Student: The target is a Streptomyces response regulator containing a CheY-like receiver domain and an HTH DNA-binding domain.

Target sequence, possibly one domain of the protein: MTTLTGGPVRRIPADGSTGRLSPRDVQILAGLARGHTAATIASNLETTEWSVKSRTRRMAILWQITGAHHAALVDRAYRHGHLIVVRQRALPPLTGRLAQVLECAACGLGVRATAADIGISTETVRTHRQRLLQKLGAPCMARAVAVAWEAGILGPLPRREAHHA

Starting minibinder: DDDDDDEEKDKAMDKVFAKAVKFWKKNYGGVSEDAFFAALDDAMDETYSKYGPDKKAEKVWELLKKELGGKVEKAAFKAFIKDIEKALQ

The predicted pose of the binder on its target:
Amino acid sequence: MTTLTGGPVRRIPADGSTGRLSPRDVQILAGLARGHTAATIASNLETTEWSVKSRTRRMAILWQITGAHHAALVDRAYRHGHLIVVRQRALPPLTGRLAQVLECAACGLGVRATAADIGISTETVRTHRQRLLQKLGAPCMARAVAVAWEAGILGPLPRREAHHA
Amino acid sequence: DDDDDDEEKDKAMDKVFAKAVKFWKKNYGGVSEDAFFAALDDAMDETYSKYGPDKKAEKVWELLKKELGGKVEKAAFKAFIKDIEKALQ
Repeated sequence: MTTLTGGPVRRIPADGSTGRLSPRDVQILAGLARGHTAATIASNLETTEWSVKSRTRRMAILWQITGAHHAALVDRAYRHGHLIVVRQRALPPLTGRLAQVLECAACGLGVRATAADIGISTETVRTHRQRLLQKLGAPCMARAVAVAWEAGILGPLPRREAHHA
Repeated sequence: DDDDDDEEKDKAMDKVFAKAVKFWKKNYGGVSEDAFFAALDDAMDETYSKYGPDKKAEKVWELLKKELGGKVEKAAFKAFIKDIEKALQ
């Protein structure tokens, strides 16, 4: 058993490691960043959807992401160095509202929480998410976050956190 | 929520995870939730497609006992694994 030092609400091993991820966990994060479903990831890794979803939920708990939102997991994976930007992308800049919606997803907010945070309707959030996916050529928000990291739209600098989430 | 977040719609998996959390609390309370699930997930991966259901459950029990210790009876653990797998069918 590892005793936490200096942070009783955090599960950081006493030896200073940042919470070890298995190679399988990193492979799952890579699959999420590619826009794959849990079923596709399980097939590619020759394992069950249980393992993929259980590991995903554990990573969300480790990183204090409310709900197992895949977009936030991908953002954290880049921020913590588990995924590395290998190739920069050249993309047009995002508009202010699309950038806000992307940042909310990267912080782990679903549609309702995003609507509340920005002060717009859930219908409008869905419309913005669809536009964002089209603009980034992504099938889902997790892939959109990955593309945004590759384009420098998201990066290691601090971003605004959702204060009421 | 909306149809855009598939994680929020997986209610069947939520029930399975709740059962697993309850089993962890009852039988592995001296082990962190993360350590229990990490060991369980590793054991489930290691035994994937290698055994019939009963022998798989026994092998998973052996792997967790080796990794985490504990006094969980083999029969109780095997019933838990079979419950998880049946609930996912």

All structures and binding outcomes here are computed predictions, not measurements.

What does D42A, in the binder's second helix, do?

Tutor: The modelled interaction gets stronger, and the swap is kept. D42 forms a salt bridge with target R55, whereas alanine has no lasting partner. However, the binder repositions: its D10 and M13 now reach target R57, while its F17 leaves target W50. The new arrangement may outweigh the lost bridge.

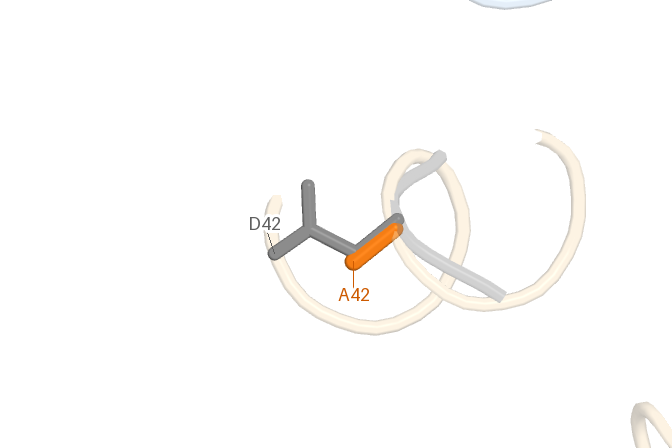
D42A, with the old binder overlaid on the new pose; close-ups show old side chains in gray, new ones in orange and any target residues in blue. These views use one predicted model apiece and draw its polar contacts as dashes; the text goes by what most predictions agree on, which may be fewer bonds.

Student: What about D34M with F37T, in the same helix?

Tutor: The pair is predicted to bind far worse and is dropped. Methionine gains a contact with target R58, but the F37 ring, which lies against target W50 and R58, gives way to a threonine that only grazes S54 and R58. The missing ring is a plausible cause, though this trial cannot separate the swaps.

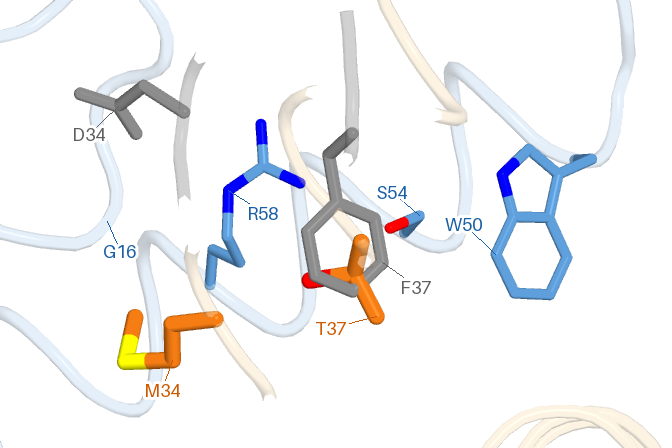
D34M and F37T near target W50, S54 and R58.

Student: And D45Y, further along that helix?

Tutor: It is expected to hurt badly, so D45 stays. Aspartate hydrogen-bonds to target T47 and the T48 backbone, while tyrosine merely rests against those residues and E46. Binder D10 and M13 also lose contacts with target R57. A bulky ring seems a poor fit for this polar loop.

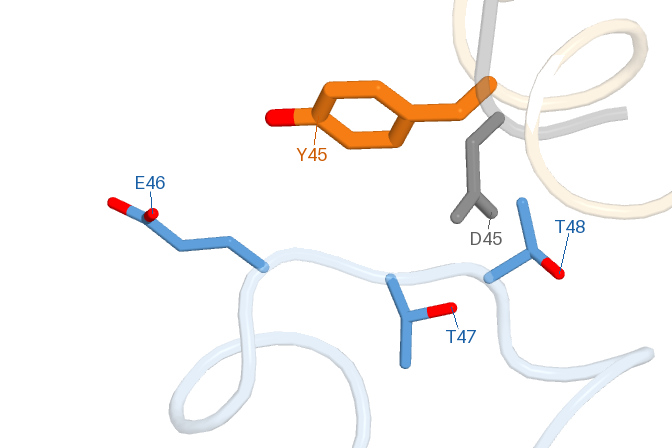
D45Y beside target E46, T47 and T48.

Student: How does M13Y, in the first helix, fare?

Tutor: The modelled interaction gets much weaker, and methionine remains. Both side chains touch target W50, K53 and R57, but with tyrosine, binder D10 loses its bonds to R57 and binder F17 leaves target S54. Despite gains at binder D45 and Y48, the rigid ring probably disturbs neighbours that flexible methionine accommodates.

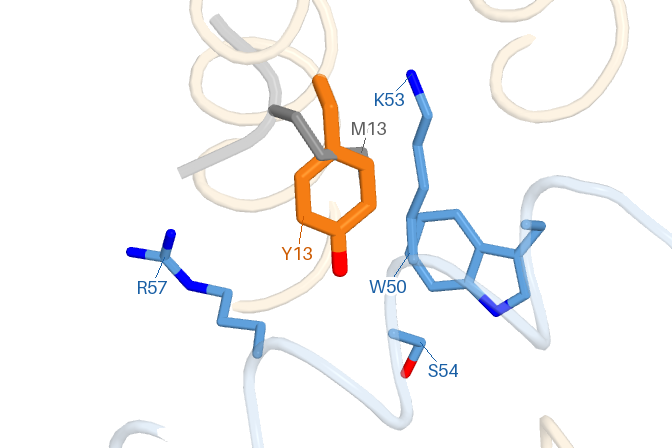
M13Y among target W50, K53, S54 and R57.

Student: What happens with D4G in the opening loop plus D10E in the first helix?

Tutor: This variant is predicted to bind better and becomes the best design so far. D4 only brushes target R129, and glycine makes no stable contact. E10 keeps the salt bridge and backbone hydrogen bond with target R57 and adds a bridge to K53. Glutamate's extra reach may explain the gain, but neither swap is tried alone.

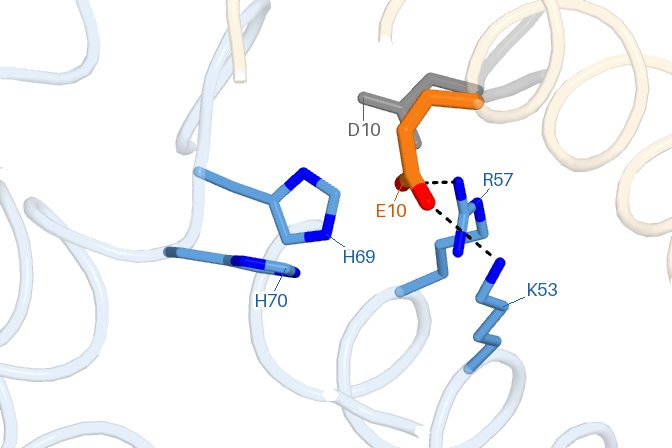
D10E with target K53, R57, H69 and H70.

Student: What does A38D do in the binder's second helix?

Tutor: Predicted binding is about unchanged, so alanine stays. It has no regular partner, whereas aspartate forms salt bridges with target R55 and R58, and binder D41 gains one with R58. The contacts don't explain why this brings no benefit.

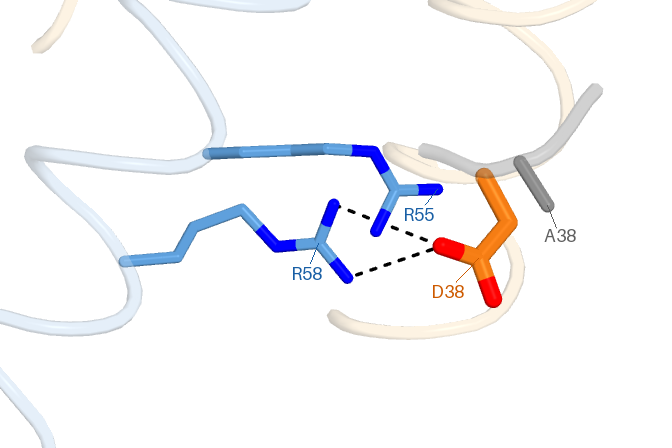
Binder A38D with target R55 and R58.

Student: And F37T by itself?

Tutor: It is expected to hurt greatly and is discarded. Without the ring against target W50 and R58, the binder cannot be placed reliably. This swap alone is therefore enough for a large predicted loss, presumably because small, polar threonine cannot cover tryptophan's broad face.

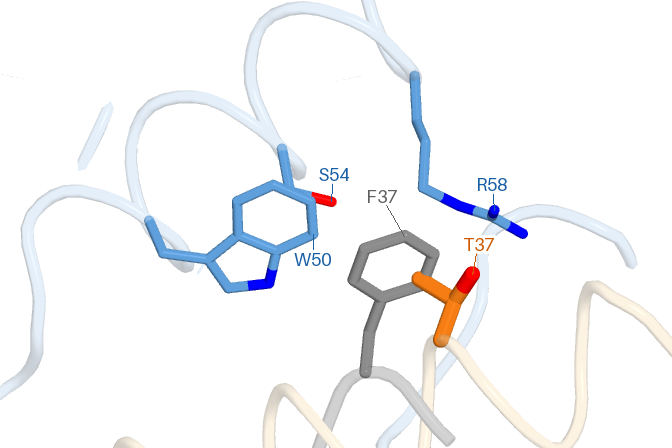
F37T near target W50, S54 and R58.

Student: What comes of D5E, in the opening loop?

Tutor: The modelled interaction strengthens, and the swap is carried forward. D5 has no consistent contact. With the binder sitting differently, E5 lies against target T37 and H70, hydrogen-bonds to the backbone of target A38 and forms a salt bridge with K53. The charge is the same, so the added length probably brings these partners within reach.

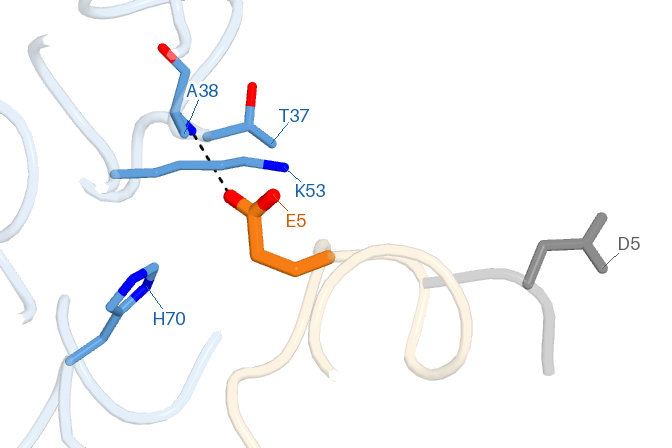
D5E with target T37, A38, K53 and H70, the old binder overlaid on the new pose.

Student: How about A20R in the first helix, together with F37L?

Tutor: That design is predicted to bind far worse, and neither swap is kept. A20 skims target W50, and F37 presses on W50 and R58, but the variant's placement is too uncertain to describe new contacts. Arginine might crowd W50, or leucine might be a poor substitute for the ring.

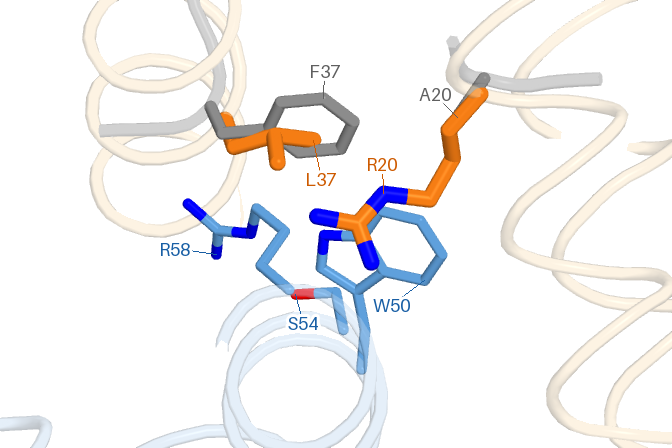
A20R and F37L overlaid on the earlier design's pose, with target W50, S54 and R58.

Student: What does F17L do in the first helix?

Tutor: It makes the modelled interaction much weaker, so F17 remains. Phenylalanine spans target S54, R57, R58 and I61, while leucine touches W50, S54 and R57. The binder also moves, and its E5 loses target T37, A38 and H70. The larger ring may hold the orientation that the loop needs.

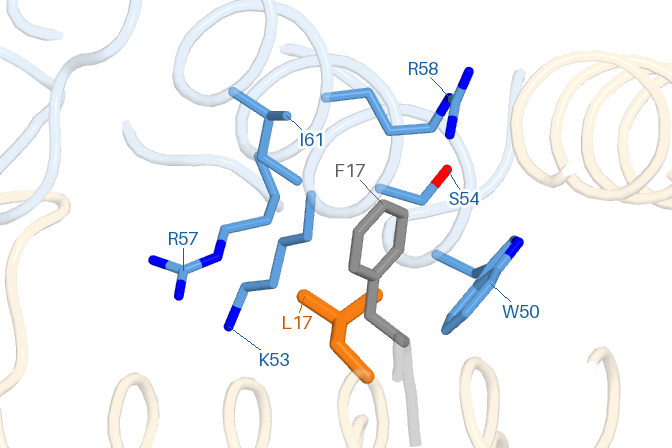
F17L among target W50, S54, R57, R58 and I61.

Student: And F37V combined with L88Y, in the fourth helix?

Tutor: Together they are expected to hurt severely, and both are rejected. In the best design so far, F37 meets target W50 and R58, and L88 meets target E49 and W50. No trustworthy arrangement emerges for the variant. F37T makes the lost ring a suspect, but tyrosine's share is unknown.

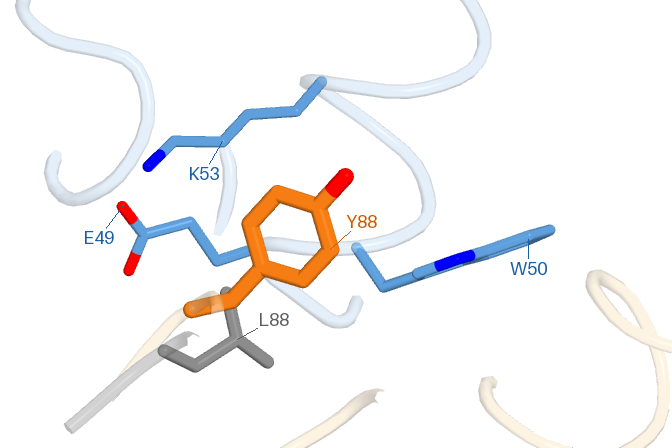
L88Y beside target E49, W50 and K53.

Student: What does M13Y do now that the binder has E5 and E10?

Tutor: It is again predicted to bind far worse and is left out. Tyrosine retains methionine's contacts with target W50, K53 and R57, adding a hydrogen bond to the S54 backbone. Yet despite some gains elsewhere, binder E10 loses its backbone hydrogen bond with R57, and binder F17 loses target R58 and I61. Both trials suggest that the ring unsettles its neighbours.

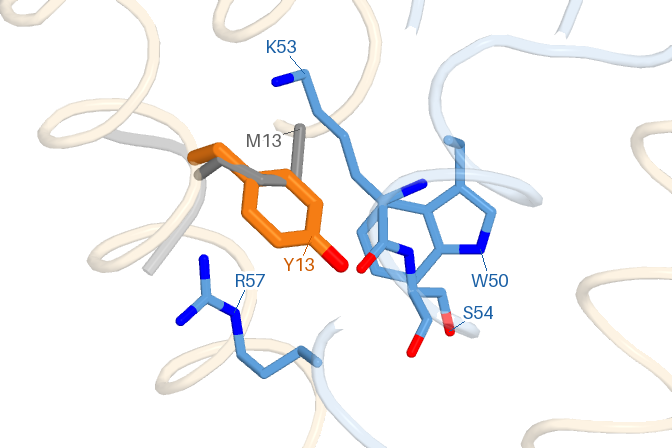
M13Y with target W50, K53, S54 and R57.

Student: What about D3S, in the opening loop?

Tutor: The modelled interaction holds about steady, so D3 stays. Aspartate lightly touches target C140 and M141, while serine rests against H70 and hydrogen-bonds to it. Binder D2 gains hydrogen bonds to the backbone of target A71 and A142, but binder E5 loses H70. These changes may cancel out.

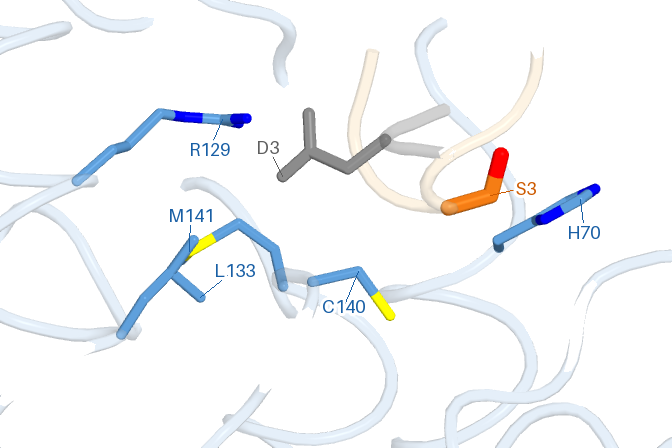
D3S near target H70, C140 and M141.

Student: How does D45N compare?

Tutor: It is expected to make little difference and is not adopted. Aspartate's hydrogen bonds to target T47 and T48 fade to glancing contacts, while binder D41 gains a hydrogen bond to target S51. Charge seems dispensable here, which points to bulk as tyrosine's problem.

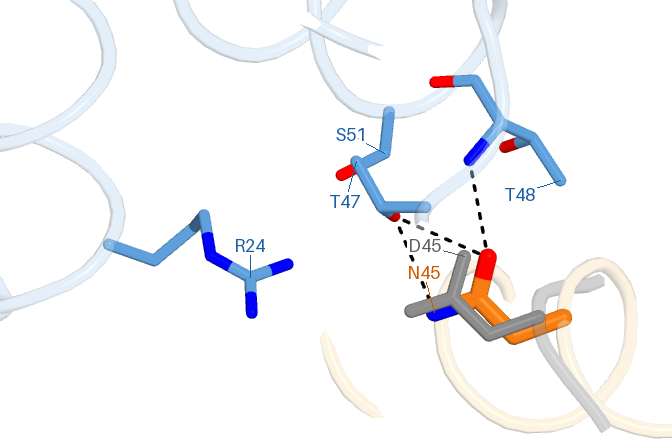
D45N with target R24, T47, T48 and S51.

Student: And E10I, in the first helix?

Tutor: The modelled interaction gets weaker, so E10 is retained. Glutamate bridges target K53 and R57, whereas uncharged isoleucine hardly reaches R57. The binder shifts, and its E5 parts from target T37, A38 and H70. This basic patch appears to prefer an acid.

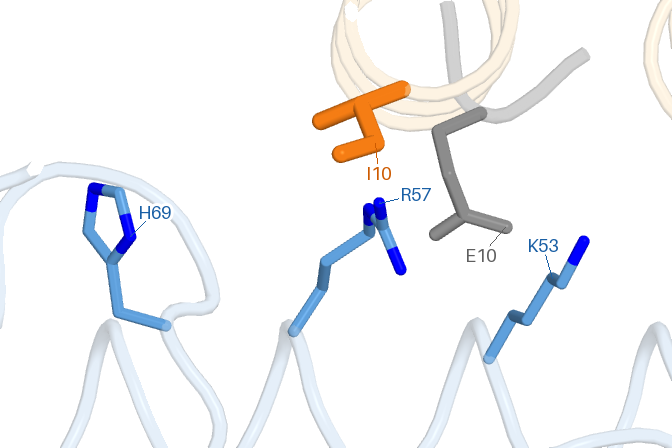
E10I near target K53, R57 and H69.

Student: Which design is best overall?

Tutor: The one carrying D4G, D5E, D10E and D42A. It is predicted to bind far better than the start, with a confidently modelled interface.

Its sequence: DDDGEDEEKEKAMDKVFAKAVKFWKKNYGGVSEDAFFAALDAAMDETYSKYGPDKKAEKVWELLKKELGGKVEKAAFKAFIKDIEKALQ

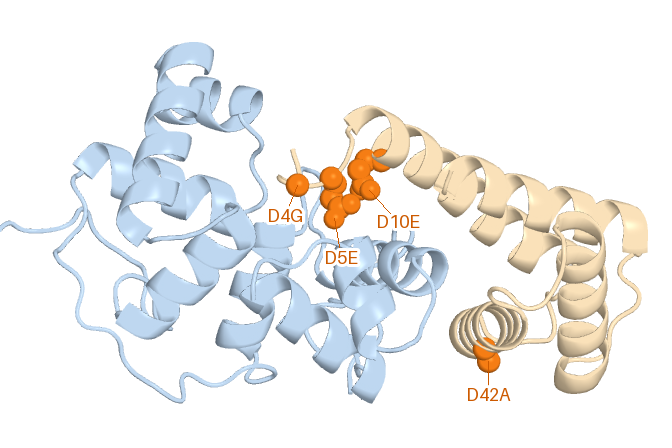
The final complex, with the target in pale blue, the binder in pale orange and side chains that differ from the start as orange spheres.

Student: So what does this target want from a binder?

Tutor: The predictions favor a hydrophobic cradle around target W50, built from binder M13, F37, L40, M44, I84 and L88, with F17 lying along the same target helix. Among the side chains tried, they prefer phenylalanine at binder positions 17 and 37 and flexible methionine at 13.

Beside that core, they favor glutamates at binder positions 5 and 10, long enough to reach target K53, with E10 also engaging R57. Binder D14 pairs with target R57, and binder D41 with target R55 and R58, though no swap tests either. Binder position 45 suits a compact polar residue, aspartate or asparagine, and at 42 alanine is preferred to aspartate.

The predictions argue against shrinking the rings at 17 and 37, placing tyrosine at 13 or 45, or trading the acid at 10 for isoleucine. Extra salt bridges or hydrogen bonds, as at binder positions 38 and 3, need not improve predicted binding, so judge each swap by its effect on the whole interface.